# Fitting a minibinder to a DUF1579 protein

The surface covered by this binder was a set of strands and adjoining loops on a DUF1579 domain-containing protein from Alphaproteobacteria. It mixed small residues and exposed hydrophobic side chains with polar and charged groups.

Target sequence: MKTMIAGAAGALALSGSAWAQQPAEPPAEALHYLIGEWDGTGWAAGPDGRRSEFRVHEIITSRAGGHAVSMQGAGYASFGEGQPERQVHDAFALMWADRDGSYHIRSVVMQGHTVETEIELGENSFQWGFDAGPMGETRYTTTVEDGVWHEVGERRTGEGDWTVFLEMTLERAG

Starting binder, 67 residues: MSKAEKLYKELEEAYKEVVKTTDNSPAVFFLFQKYLSKLADMPDDDEEELEKLKKKFIKELKELLEE

Here is the predicted structure of the unmutated complex.
């Protein structure tokens, strides 16, 4: 049994009630600056401080009518001069807004590891992370400015200082 | 110290020793990262599964170094 409601009660939407005249911002609008295709390079460091460089491609797509974005990340590295690239990273994530205004991410990577956590939002920026026990705290901060996606991965053990172990710089593809 | 913590430290030490002597440190680095990611999903004290993971890491590391 289907009935036309709400929109057919357009008298409320047309009569000037506050909720009828100023619809709420679409959930996840604070993430829409990420939408698009991005290419770039980065590096990651092991516990010995050695940096390994990689090429990265990110695809960010609006989903669920704008309530979410999907993020597809792929990383490639050559294991020696003149050697072919190999895929070293494959990640998928969903980021969304809840009704209470909080933002969340759930990610899975090619090794099967998953994380679900709340996102900290900034101006064209977001941060998320997780505590992996003995492997320490990890957090990732992404900022987009002037068409440049800059991402930093940081690690901290105990009460120590945050140390950058990953940095990526991407530009819009195309 | 949990058994997962102990394994993490063993992987870290193995990584540090190997990168001192190999010209293929990017490959060793990404192999190490692969196994850290797998370890993050492991129960803290499931000795049997942790030992399986360790053996797989050592096997892949040896194969990598033989190239």
């Amino acid at each position: 049994m289907k009935t036309m409601i709400a929109g057919a009660a357009g008298a409320l939407a047309l009569s000037g009630s506050a909720w009828a005249q100023q619809p709420a911002e679409p959930p996840a609008e604070a993430l829409h600056y990420l939408i698009g295709e991005w290419d770039g390079t980065g590096w990651a460091a092991g516990p010995d401080g050695r940096r390994s460089e990689f090429r990265v491609h990110e695809i960010i797509t609006s989903r669920a009518g704008g309530h979410a974005v999907s993020m597809q990340g792929a990383g490639y590295a050559s294991f020696g001069e003149g050697q072919p690239e190999r895929q070293v990273h494959d990640a998928f994530a969903l980021m969304w807004a809840d009704r209470d205004g909080s933002y969340h991410i759930r990610s899975v990577v090619m090794q099967g590891h998953t994380v679900e956590t709340e996102i900290e939002l900034g101006e064209n920026s977001f941060q998320w992370g997780f505590d992996a026990g003995p492997m320490g705290e990890t957090r990732y901060t992404t900022t987009v400015e002037d068409g440049v996606w800059h991402e930093v991965g940081e690690r901290r053990t105990g009460e120590g200082d945050w140390t950058v172990f990953l940095e990526m710089t991407l530009e819009r593809a195309g | 110290m949990s058994k997962a913590e102990k394994l993490y430290k063993e992987l870290e030490e193995a990584y540090k020793e190997v990168v001192k002597t190999t010209d293929n440190s990017p490959a060793v680095f990404f192999l190490f990262q692969k196994y850290l990611s797998k370890l993050a999903d492991m129960p803290d004290d499931d000795e049997e599964e942790l030992e399986k993971l360790k053996k797989k890491f050592i096997k892949e590391l040896k194969e990598l170094l033989e190239e």

The binder's first helix lay against target P47, D48, P134 and M135, while its second ran from target F79 past A44–G46 towards Q111 and H113. All structures and binding effects here were computed and would need experimental confirmation. Each candidate carried binder substitutions and was compared with the current lead, initially the starting sequence.

## 1. V19P and L39E

Predicted affinity after V19P and L39E was greatly reduced, with no reliable binding arrangement. Binder V19 had grazed target D48 and R50, and L39 had grazed target M135. Proline may have disrupted helix 1, or glutamate may have suited its nonpolar surroundings poorly.

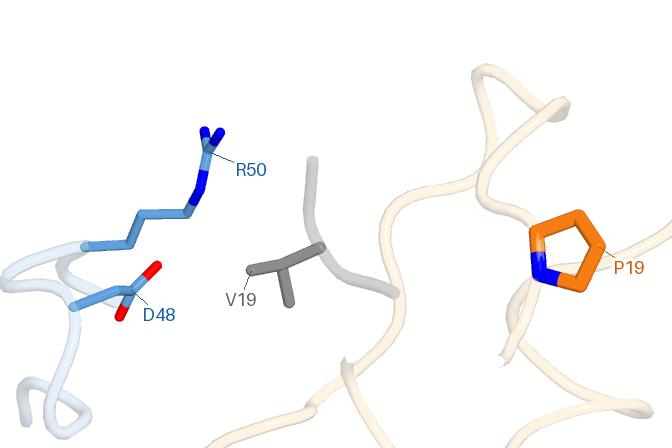
V19P laid onto the earlier pose near target D48 and R50, with the old side chain gray, the new orange and target residues blue. Each close-up shows one of several predicted models, with close polar atoms joined by dashes; the discussion ignores those that don't recur across predictions.

## 2. F30W

With F30W in the sequence, computed affinity was higher. In helix 2, tryptophan kept phenylalanine's contacts with target S52, A77, F79 and V88 and also reached F54. The larger ring probably filled this mostly hydrophobic patch more completely. This candidate became the current lead.

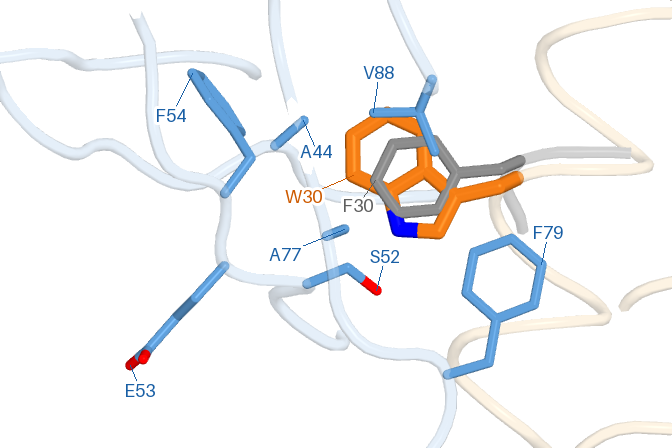
F30W among target S52, F54, A77, F79 and V88.

## 3. K34Q and E67F

The K34Q and E67F variant was predicted to bind less tightly than the current lead. Binder position 34 traded a marginal contact with target Q111 for V109 and H113, and the previously free C-terminal residue met target F79 and R86. The binder shifted, however, losing its Y15 hydrogen bond to target D48 and its Y8 and F29 contacts with target P134 and S52, respectively. These losses apparently outweighed the gains.

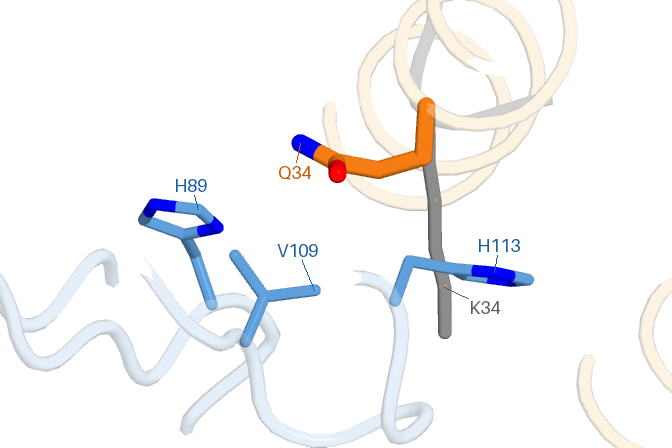
K34Q near target V109 and H113, with the old binder laid onto the new pose.

## 4. A27L

Under A27L, the modelled interaction suffered. Early in helix 2, leucine kept alanine's contact with target F79 and added R86. The contacts did not explain the decline, though a larger side chain may have fitted awkwardly there.

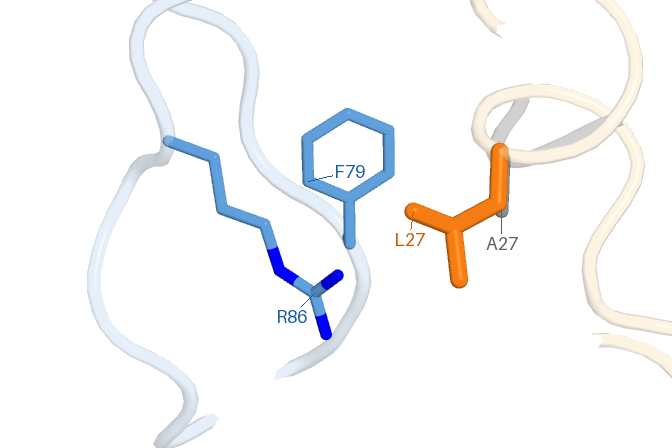
A27L beside target F79 and R86.

## 5. F29Q and S37G

The binder bearing F29Q and S37G fell far below the current lead in predicted binding and could not be placed reliably. In helix 2, F29 had covered target A44, A45, G46 and S52, and S37 had hydrogen-bonded to target Q111. Glutamine removed a flat hydrophobic face, while glycine removed a hydroxyl and may have loosened the helix.

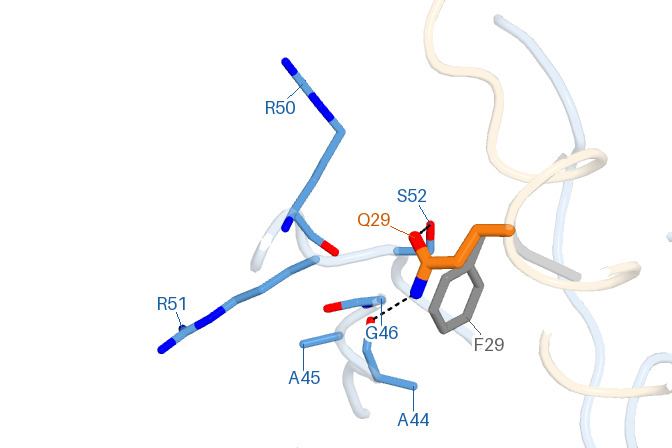
F29Q near target A44, A45, G46 and S52.

## 6. A27Y and W30M

After A27Y and W30M, estimated affinity dropped sharply and the pose became uncertain. Tyrosine may have crowded target F79, against which binder A27 had rested. Flexible methionine may also have replaced the broad W30 ring poorly.

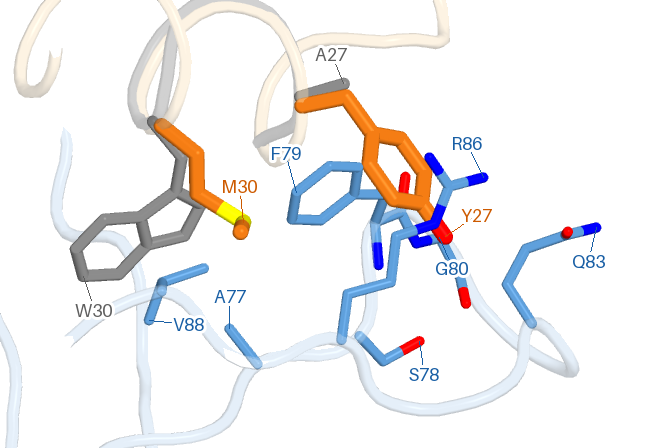
W30M and A27Y laid onto the earlier pose near target A77, F79, R86 and V88.

## 7. Y15L

Once Y15L was introduced, expected affinity was much lower, with no dependable pose. Binder Y15 in helix 1 had packed against target P47 and D48 and hydrogen-bonded to D48. Leucine offered neither ring nor hydroxyl, and this lone substitution suggested that one or both were important.

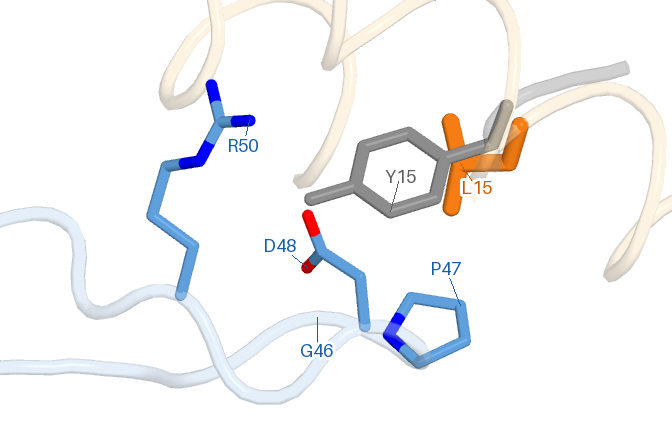
Y15L near target P47 and D48.

## 8. F29R and L39F

The F29R and L39F variant was predicted to bind far less tightly, and its placement was unresolved. Arginine put a charge where binder F29 had covered the small target residues A44–G46, probably a poor match. Added bulk at binder position 39, which had touched target P134, could also have contributed.

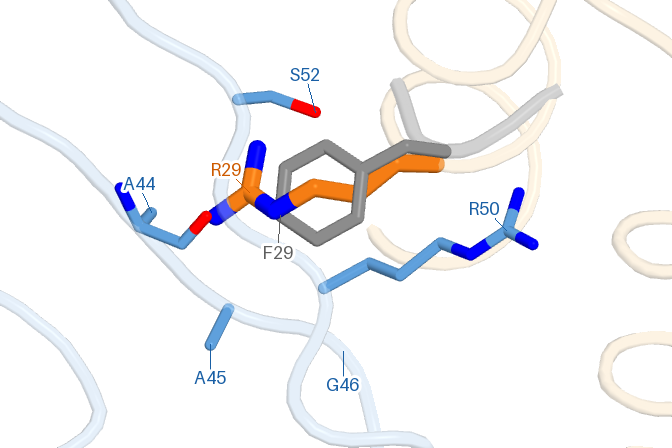
F29R near target A44, A45, G46 and S52.

## 9. Y15R and P26F

With Y15R and P26F, the computed interaction suffered badly, leaving no trustworthy pose. Arginine could in principle have paired with target D48 but, like leucine, lacked tyrosine's ring. Phenylalanine also replaced the compact proline that began helix 2 against target F79, so the cause remained ambiguous.

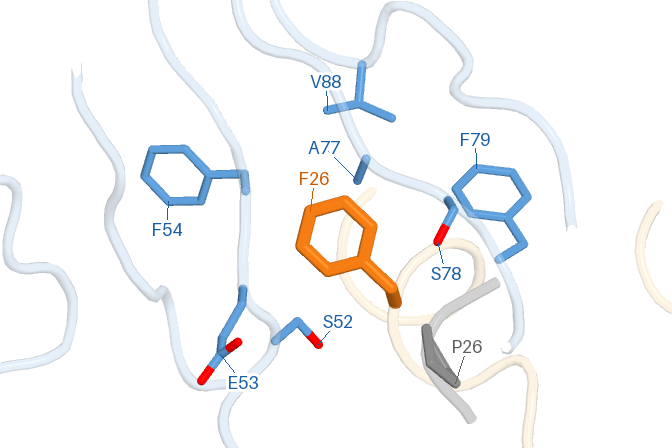
P26F near target S52, F54, A77 and F79.

## 10. A40L

The binder bearing A40L performed like the current lead in predicted binding. At the end of helix 2, alanine had touched target H113, and leucine also reached A132 and M135. There was apparently room for a larger hydrophobe, but the extra contacts brought no clear benefit. The substitution was not kept.

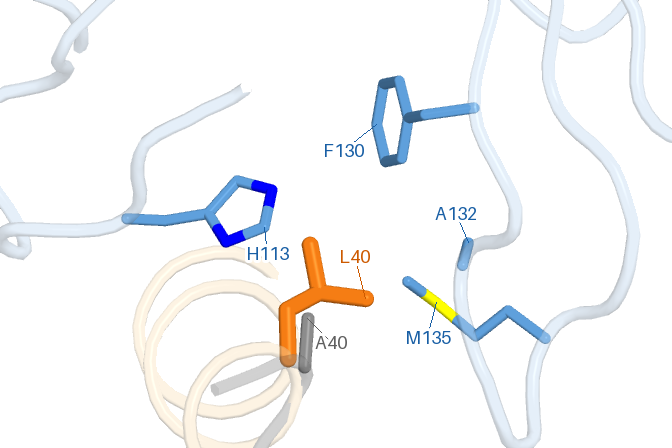
A40L beside target H113, A132 and M135.

## 11. K20Q and L36I

Modelled affinity after K20Q and L36I was essentially unchanged. Binder position 20 in helix 1 still only brushed target R50, and position 36 in helix 2 still lay against target M135. The similar contacts suggested tolerance at both positions, and neither substitution was retained.

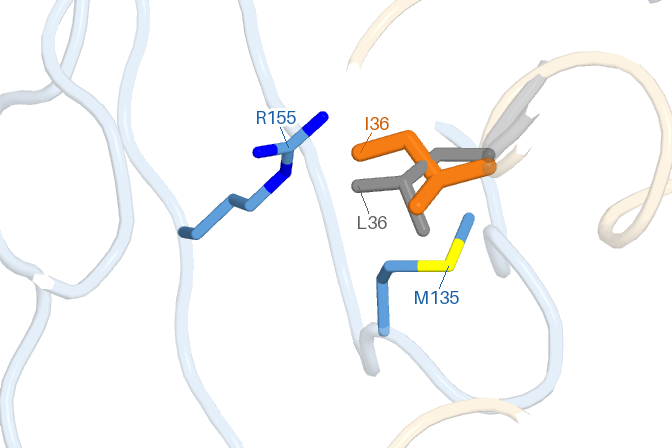
L36I near target M135 and R155.

## 12. K20R and F29D

With K20R and F29D present, predicted affinity was far lower and no convincing pose emerged. Arginine preserved the charge of a binder residue that had scarcely reached target R50. Aspartate was the likelier cause, since it replaced the ring covering target A44–G46 with a short, charged group that is costly to bury.

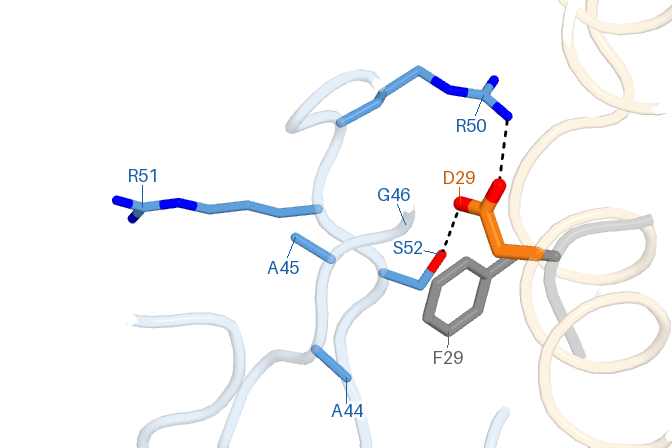
F29D near target A44, A45, G46 and S52.

## 13. E12I and K55E

The E12I and K55E variant was expected to bind about as tightly as the current lead, which stayed in place. In helix 1, isoleucine touched target P47 as glutamate had, suggesting that greater hydrophobicity offered little there. Binder position 55 in helix 3 made no lasting target contact with either charge.

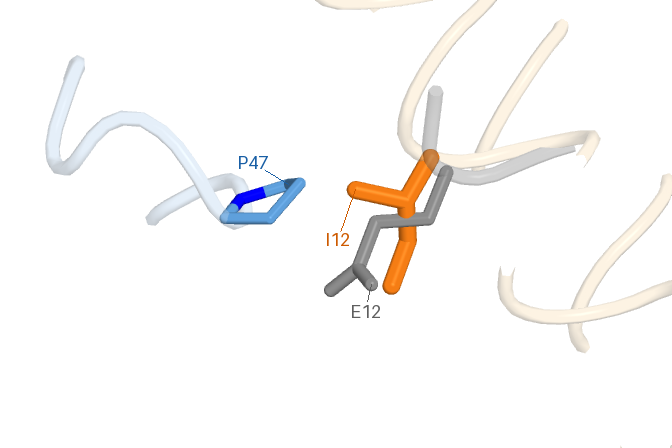
E12I beside target P47.

## 14. P26F and D41Y

Under P26F and D41Y, the predicted interaction suffered severely, and the binding arrangement was in doubt. Binder D41, in the loop after helix 2, had hydrogen-bonded to target H113, including its backbone. Tyrosine removed that carboxylate, while phenylalanine may again have crowded target F79.

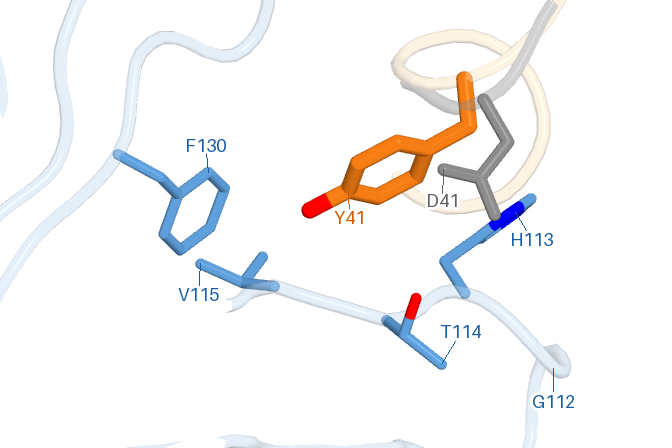
D41Y near target H113, V115 and F130.

## 15. F29Y and K38Q

The binder bearing F29Y and K38Q underperformed the current lead in computed binding. Tyrosine preserved the contacts with target A44–G46 and S52, consistent with a ring suiting this surface. Its hydroxyl may have been unwelcome, but binder position 38 in helix 2 also lost most of its contact with target Q111.

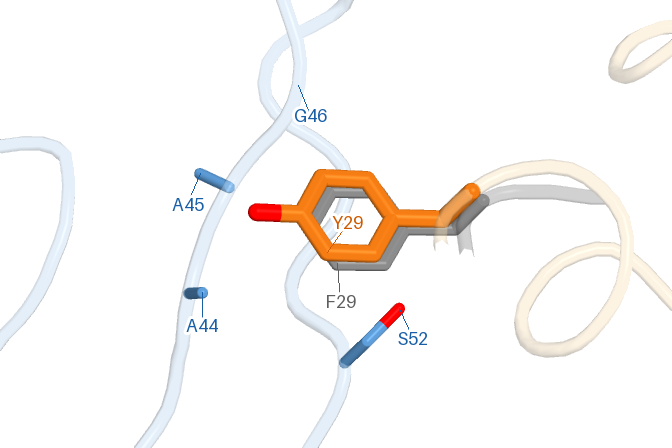
F29Y against target A44, A45, G46 and S52.

## 16. E12T and K38Y

Predicted affinity after E12T and K38Y improved. Threonine kept the contact with target P47, tyrosine kept that with target Q111, and binder K34 also settled against Q111. The ring may have offered the glutamine a broader surface, although neither substitution was tested alone. Both entered the current lead.

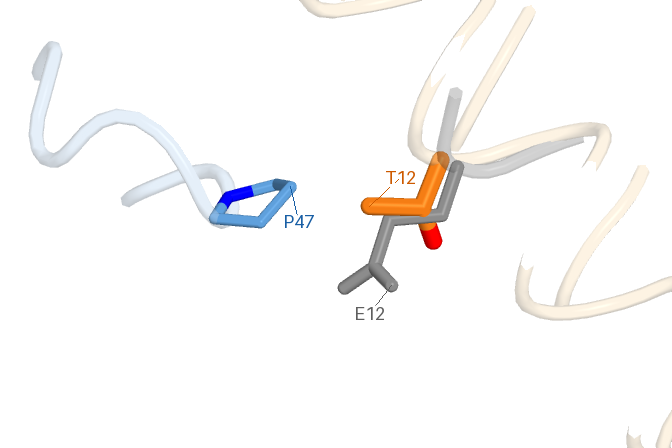
E12T beside target P47.

## 17. V19W and D41F

Once V19W and D41F were added, estimated affinity was much lower, without a credible pose. Phenylalanine could not reproduce the hydrogen bond from binder D41 to target H113. Tryptophan may also have crowded target D48 and R50, which binder V19 had only skimmed.

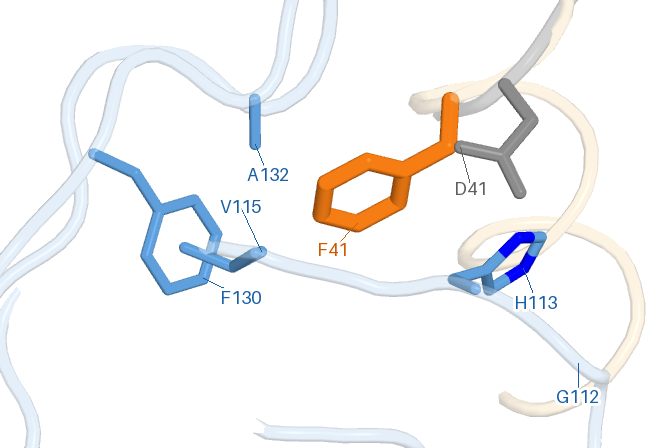
D41F near target H113, F130 and A132.

## 18. L36T and A40I

The L36T and A40I variant was predicted to bind more tightly than the current lead. Threonine stayed against target M135, while isoleucine firmed up alanine's marginal contacts with target H113, A132 and M135 and added F130. Binder K34 lost its packing against target Q111. Leucine at position 40 had missed F130 and brought no gain, so isoleucine's shape may have mattered, alone or with the smaller neighbor at position 36. Both substitutions were kept.

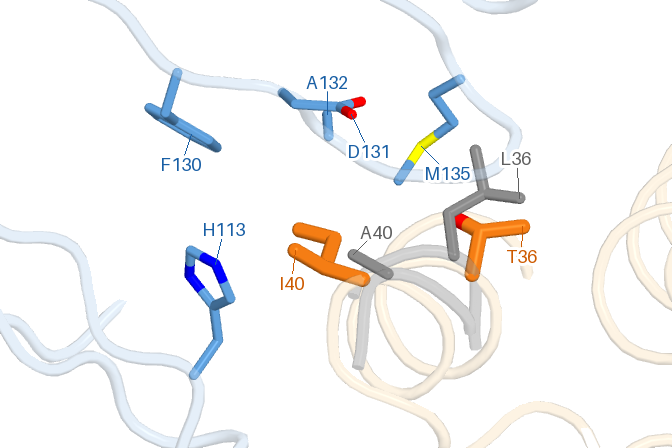
A40I and L36T near target H113, F130, A132 and M135.

## The final design

The best design combined E12T, F30W, L36T, K38Y and A40I. It was predicted to bind far better than the starting sequence, with a confidently modelled interface.

Final binder: MSKAEKLYKELTEAYKEVVKTTDNSPAVFWLFQKYTSYLIDMPDDDEEELEKLKKKFIKELKELLEE

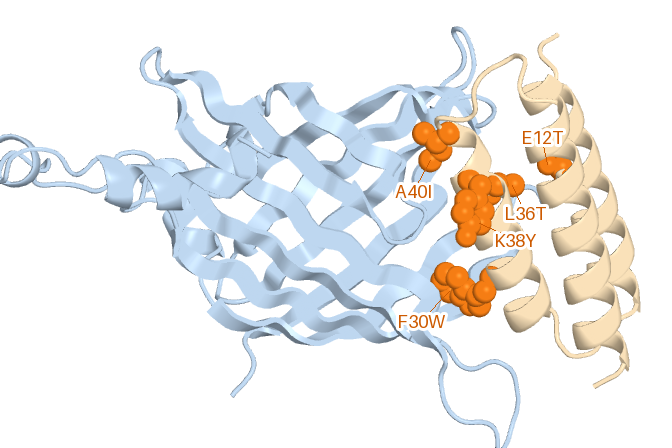
The final complex, with the target pale blue, the binder pale orange and side chains that differ from the start as orange spheres.

## What the target favored

The predictions favored an aromatic core on the binder: tyrosine at 15 against target P47 and D48, phenylalanine at 29 over target A44–G46, and tryptophan at 30 reaching target F54, F79 and V88. The evidence was clearest for positions 15 and 30, each tested alone.

Around that core, they favored isoleucine at binder 40 near target F130, paired with threonine at 36, and tyrosine at 38 against target Q111, paired with threonine at 12. The best design also kept small polar side chains, S37 and D41, beside target Q111 and H113.

The predictions argued against enlarging binder A27 and against new contacts that displaced the binder. Polar or charged replacements for binder F29, aromatic rings at 26 or 41, and proline or tryptophan at 19 also appeared best avoided, although each was tested only alongside another substitution.